Biochemist: The target is Activator of Hsp90 ATPase homologue 1/2-like C-terminal domain-containing protein, from Actinomycetota.

Target sequence: MTVGRSKDAGWMIGVSETVASPVATVWDFMLSQDGLATWLGGDVTLQPEKGAPYETADGTTGEVRGFREHDRVRLTWRPKDRAHESTIQFTVSAKGNKGDKTTLRFHQERLTGPEEREAQRVHWRGVLDTIVHKLGNRD

Starting minibinder: MLTDKEVLELARKKWSKLKKYLKENYGYSVGDDAEIWIMDDEPEPHVYVHDKKSDLVLKIPLKDFIKIIQSL

Computed backbone of the complex, before any changes:
């Protein structure tokens, strides 16, 4: 039995970190211009409606599959030079009960094999580390 | 019936038995720092179990996960 793969979801990865910021703060950053440029691409605004399309400045395309404020975003995702789309999602959730920490997670599925899975793991880890750095440097 | 929060709380309460079940039934060994969350996926909600060492994720339909947890 191979963990990290399913018949319907293809190959999958997940990465996460806990950030010393409230859920709303992390969420607002993720959907800010700077946040979107970091994890999705520049010059994009996401519509909250399921099926709404998006395109970034560098040609990444897809559509919204889920959107719940202060909770989650799920998108199809196809960078300009890729033959196949995948599905990405992030979630934010409170860590502990003091309202001062958030777990930020990225998940990606519908990858084509273990080599792509590892490449995407490295990619999303880098994105996540950048976001954590940016959130830690705010006043 | 059970809310997402109650499902996750029950999973943490039964964590030792759940780890054994995942190893025995899915071949999935997870550390104590594993993260669990629920997502409204198509066509149905799923529970995700993320092992922080490997970054492998196990994805289980929520209905199936509830049955597992209630049986432990």

Structural biologist: Every structure and binding outcome here is computed, not measured.

Biochemist: The first trial pairs E42S, in a binder loop, with D55A, on its third strand. What happens?

Structural biologist: It ranks lower and cannot be docked reliably. Glu42 forms salt bridges with target Lys50 and Arg65, and Asp55 with Arg121. Losing either acid could be responsible.

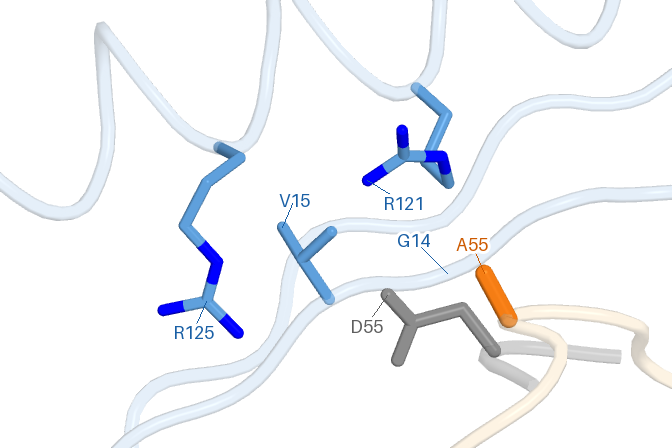
D55A near target Gly14 and Arg121, with old side chains gray, new ones orange and target residues blue. Dashes in these pictures mark polar contacts in a single prediction; the description keeps to bonds found in a majority of the models.

Biochemist: What about E35K, on the first strand?

Structural biologist: It underperforms in silico, and its placement is uncertain. Glu35 hydrogen-bonds to target Ser16 and pairs with Arg105, which would probably repel lysine.

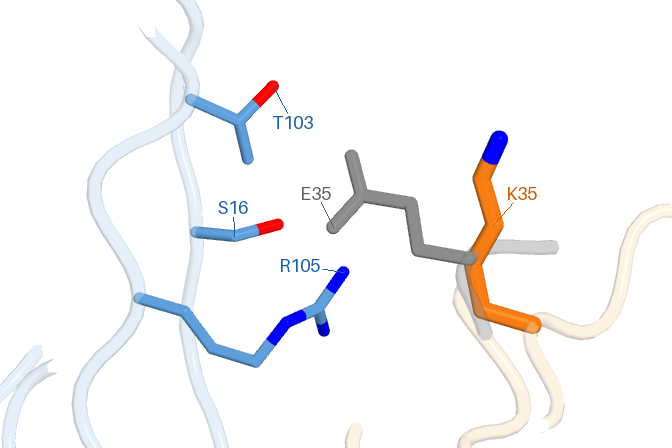
E35K beside target Ser16 and Arg105.

Biochemist: And D55S alone?

Structural biologist: It ranks about level. Serine gives up the salt bridge to target Arg121 but keeps the backbone pairing with Gly14 and adds a hydrogen bond there, perhaps compensating. The starting design remains our template, the best so far.

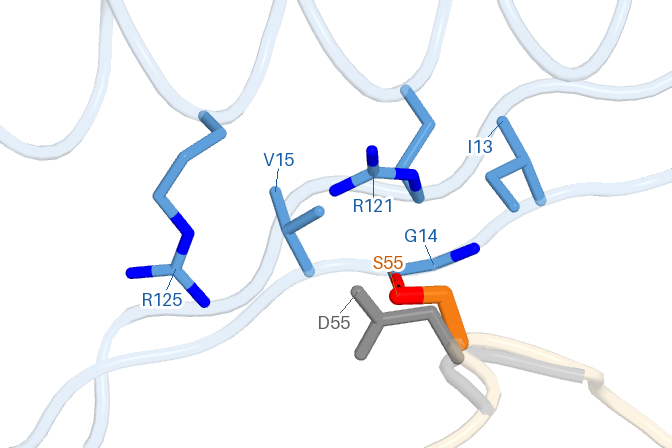
D55S with target Ile13, Gly14 and Arg121.

Biochemist: Next door is L56D.

Structural biologist: That is predicted to improve binding greatly, and becomes the template. Leucine merely rests against target Arg117, whereas aspartate forms a salt bridge, probably a better use of that charge. Binder Asp4 also gains bridges to target Arg68 and Arg72.

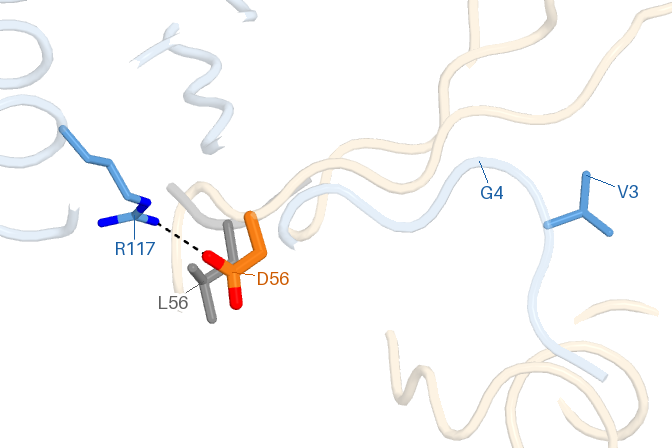
L56D beside target Arg117.

Biochemist: Now H50L, on the second strand, together with D55S?

Structural biologist: The pair scores above the template, and both swaps carry forward. Leu50 loses histidine's hydrogen bond to target Gly14 but still lies against Gly14 and Val15. Ser55 hydrogen-bonds to Gly14 and gives up bridges to Arg121 and Arg125. D55S was neutral earlier, hinting that leucine helps, but H50L is never tested alone.

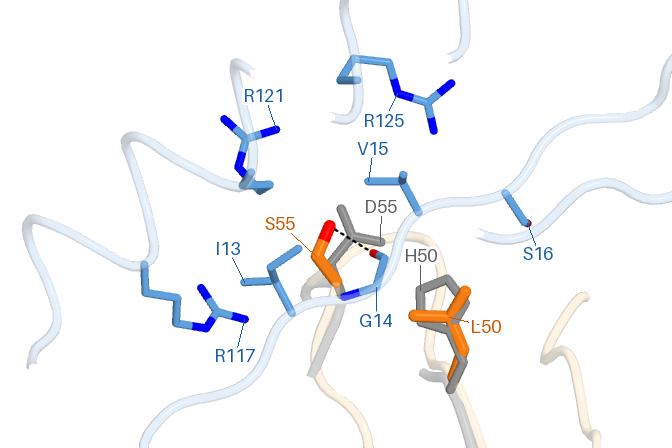
H50L and D55S near target Gly14, Val15 and Arg121.

Biochemist: How do L50P and D56S fare together?

Structural biologist: They rank far lower, with no dependable binding geometry. Proline may distort the strand facing target Gly14 and Val15, while serine cannot form the salt bridge to Arg117. Their effects cannot be separated.

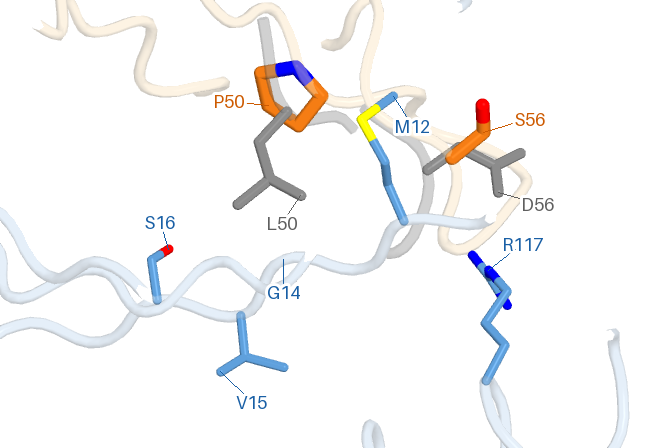
L50P and D56S near target Gly14, Val15 and Arg117, overlaid on the earlier pose.

Biochemist: And L50G by itself?

Structural biologist: It is a much poorer predicted binder, with unresolved docking. Glycine removes the side chain covering target Gly14 and Val15, and may loosen the strand.

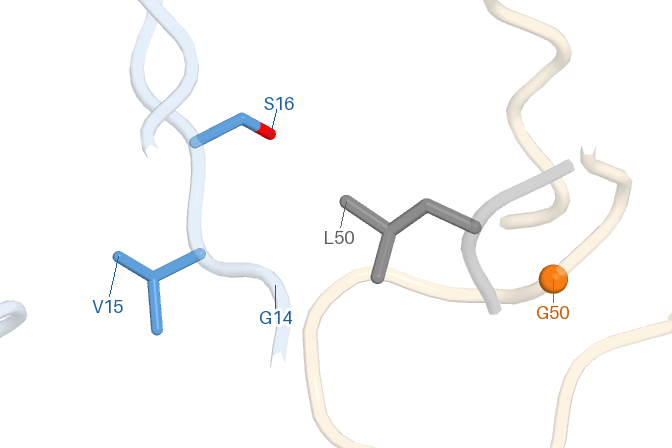
L50G opposite target Gly14 and Val15.

Biochemist: What does Y48A do on that same strand?

Structural biologist: It is predicted to impair binding severely. Tyr48 hydrogen-bonds to target Arg74 and Gln89 and leans on His107. Alanine keeps no lasting contact, suggesting that the ring's reach and its hydroxyl matter.

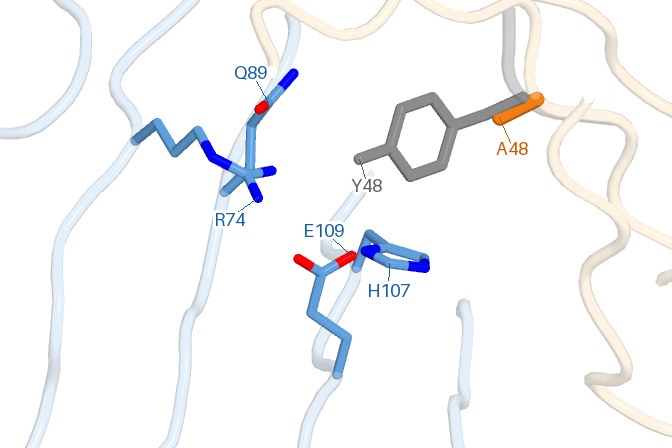
Y48A with target Arg74, Gln89 and His107.

Biochemist: Suppose Y48S is combined with S55Y?

Structural biologist: That scores far below the template and finds no convincing position. Ser48 is probably too short to reach target Arg74 and Gln89, and Tyr55 may crowd the pairing with Gly14. Either could explain it.

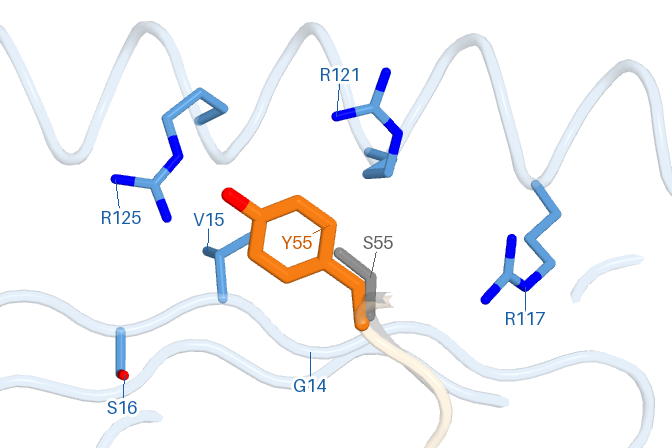
S55Y near target Gly14 and Arg121, overlaid on the earlier pose.

Biochemist: Then E35M with L58I, on the first and third strands?

Structural biologist: They underperform badly in silico. Met35 still touches target Arg105 but cannot form its salt bridge, while position 58 only grazes the target with either residue. The lost charge is the likelier cause, though it isn't isolated.

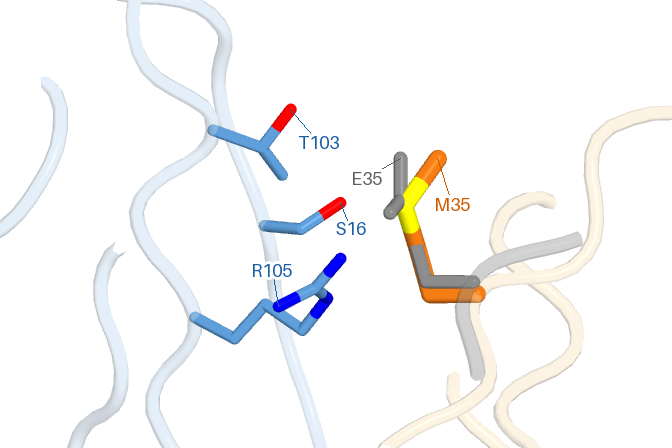
E35M beside target Ser16 and Arg105.

Biochemist: What comes of M39Y, on the first strand?

Structural biologist: It ranks much lower. Methionine nestles among target Arg72, Val73, Arg74 and Gln89. Tyrosine trades Val73 for Thr91, and binder Asp4 loses its salt bridges. The rigid ring may shift the fit, despite new hydrogen bonds nearby.

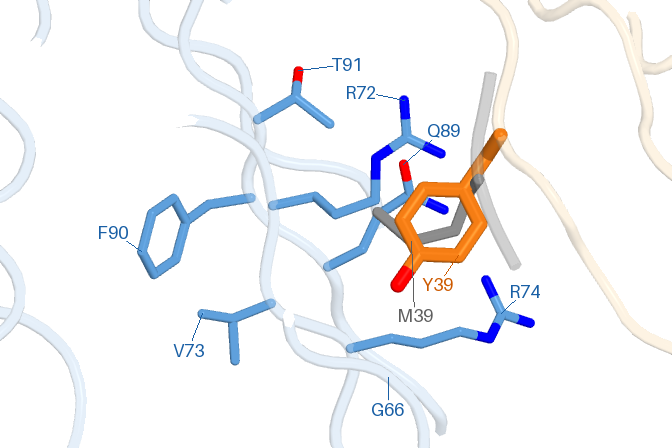
M39Y among target Arg72, Val73, Arg74, Gln89 and Thr91.

Biochemist: And L58A?

Structural biologist: It is a poorer predicted binder. Leucine only brushes target Gly4, and alanine Val3, so the contacts don't explain it. Leu58 might support the binder's own fold.

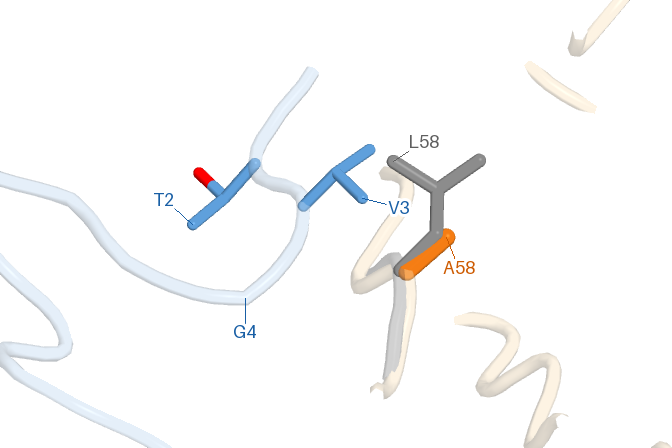
L58A near target Val3 and Gly4.

Biochemist: One position along, K59Y?

Structural biologist: Predicted binding is greatly impaired. Lysine lies against target Met12 and pairs with Glu109, despite the like charge of nearby Arg74. Tyrosine touches Ser6, Ala9 and Met12, which apparently cannot make up for that salt bridge.

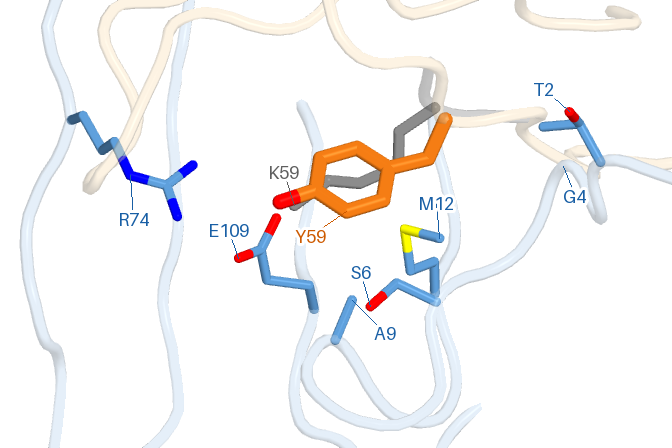
K59Y with target Ser6, Ala9, Met12 and Glu109.

Biochemist: How about V57N, also on the third strand?

Structural biologist: It scores far below the template. Valine sits against target His107; asparagine adds a hydrogen bond there and reaches Met12 and Ile13. Those gains don't explain the drop, but burying a polar amide can be costly, and valine suits a strand better.

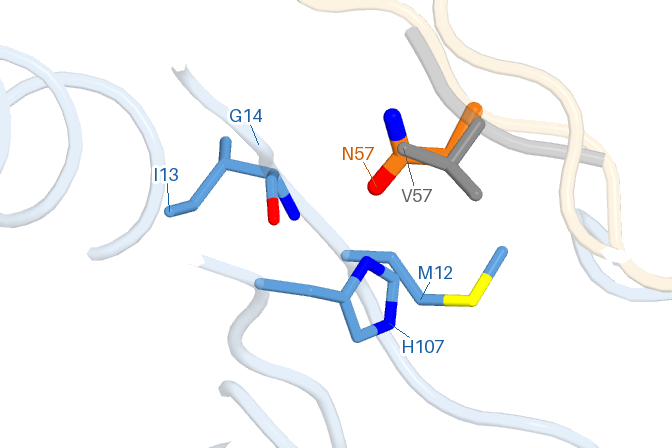
V57N with target Met12, Ile13 and His107.

Biochemist: And I38M, on the first strand, with E42D in the following loop?

Structural biologist: The ranking is essentially unchanged, so the template stays. Either residue at 38 only skims target Arg72 and Thr91. Asp42 keeps the bridge to Lys50 and adds Arg65, suggesting that either acid serves.

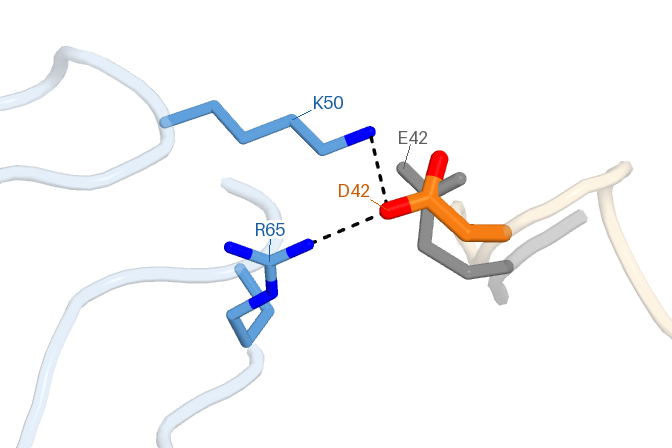
E42D with target Lys50 and Arg65.

Biochemist: What does S55R give?

Structural biologist: A far poorer predicted binder, without a trustworthy docking. Serine fits against target Gly14, Arg117 and Arg121, where arginine would probably bring both crowding and repulsion.

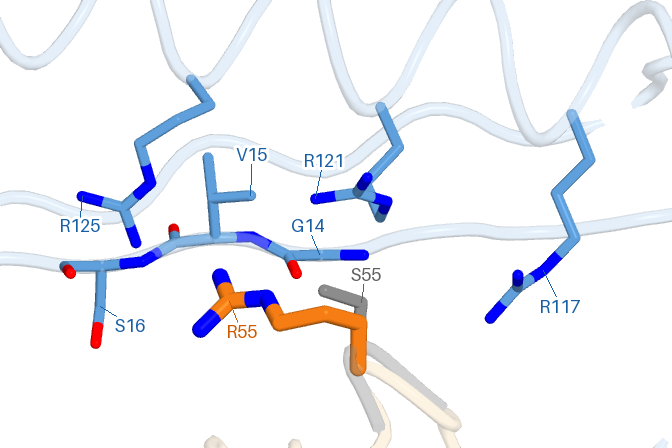
S55R near target Gly14, Arg117 and Arg121, overlaid on the earlier pose.

Biochemist: And E35R together with E42R?

Structural biologist: They rank far lower, and the binder's position is uncertain. Acids paired with target Arg105 and Lys50 become positive charges, so repulsion is plausible at either site.

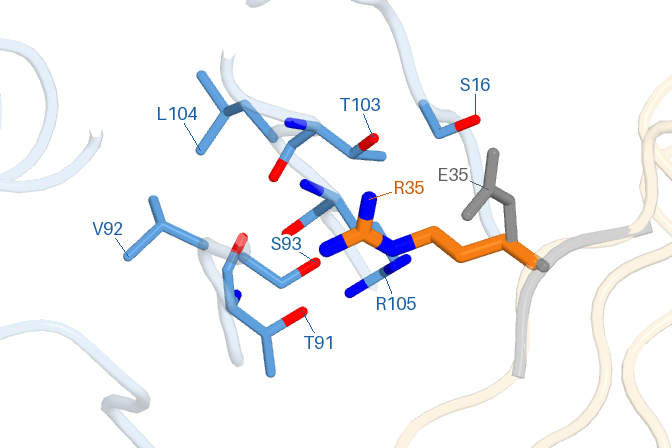
E35R near target Ser16 and Arg105, overlaid on the earlier pose.

Biochemist: What about D40Q, in the loop after the first strand?

Structural biologist: It underperforms in silico. Asp40 bridges to target Arg68 and Arg72, while neutral glutamine hardly reaches Arg72. Binder Asp4 loses its bridges to both too, suggesting that this patch needs negative charge.

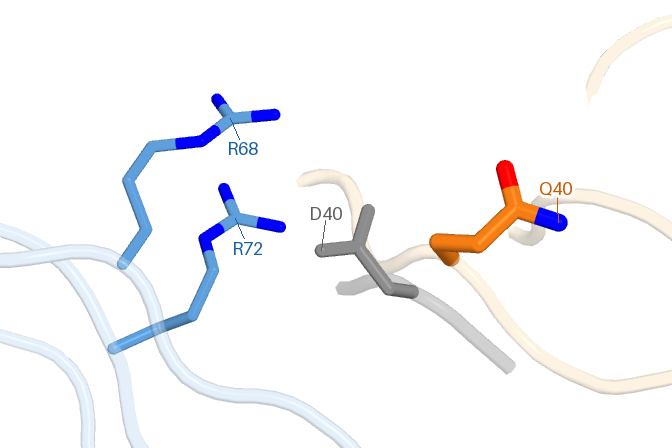
D40Q beside target Arg68 and Arg72.

Biochemist: Which design comes out best overall?

Structural biologist: The template carrying L56D, H50L and D55S. It ranks far above the start, with a confidently predicted interface.

Final sequence: MLTDKEVLELARKKWSKLKKYLKENYGYSVGDDAEIWIMDDEPEPHVYVLDKKSSDVLKIPLKDFIKIIQSL

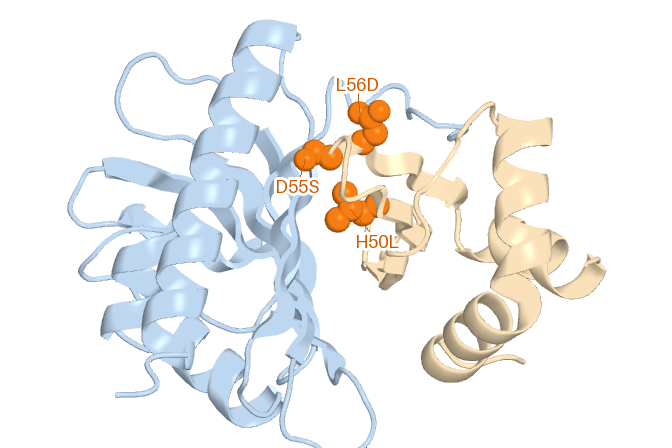
The final complex, with target pale blue, binder pale orange and changed side chains as orange spheres.

Biochemist: So what does this target want from a binder?

Structural biologist: The predictions favor acids facing its positive residues: binder Asp56 at target Arg117, Glu35 at Arg105, Asp40 at Arg68 and Arg72, and either acid at position 42 near Lys50. Binder Lys59 supplies the opposite charge for target Glu109.

They also favor shaped contacts with the target's strands: binder Tyr48 reaching Arg74 and Gln89, flexible Met39 by Val73, nonpolar Val57 against His107, Leu50 over Gly14 and Val15, and a small polar residue at 55 pairing with Gly14. Leu58 is worth keeping despite its minimal contact.

They argue against removing or reversing those charges, trimming Tyr48 or Leu50, placing bulky residues at 55, and introducing tyrosine at 39 or 59 or asparagine at 57, even when new contacts appear.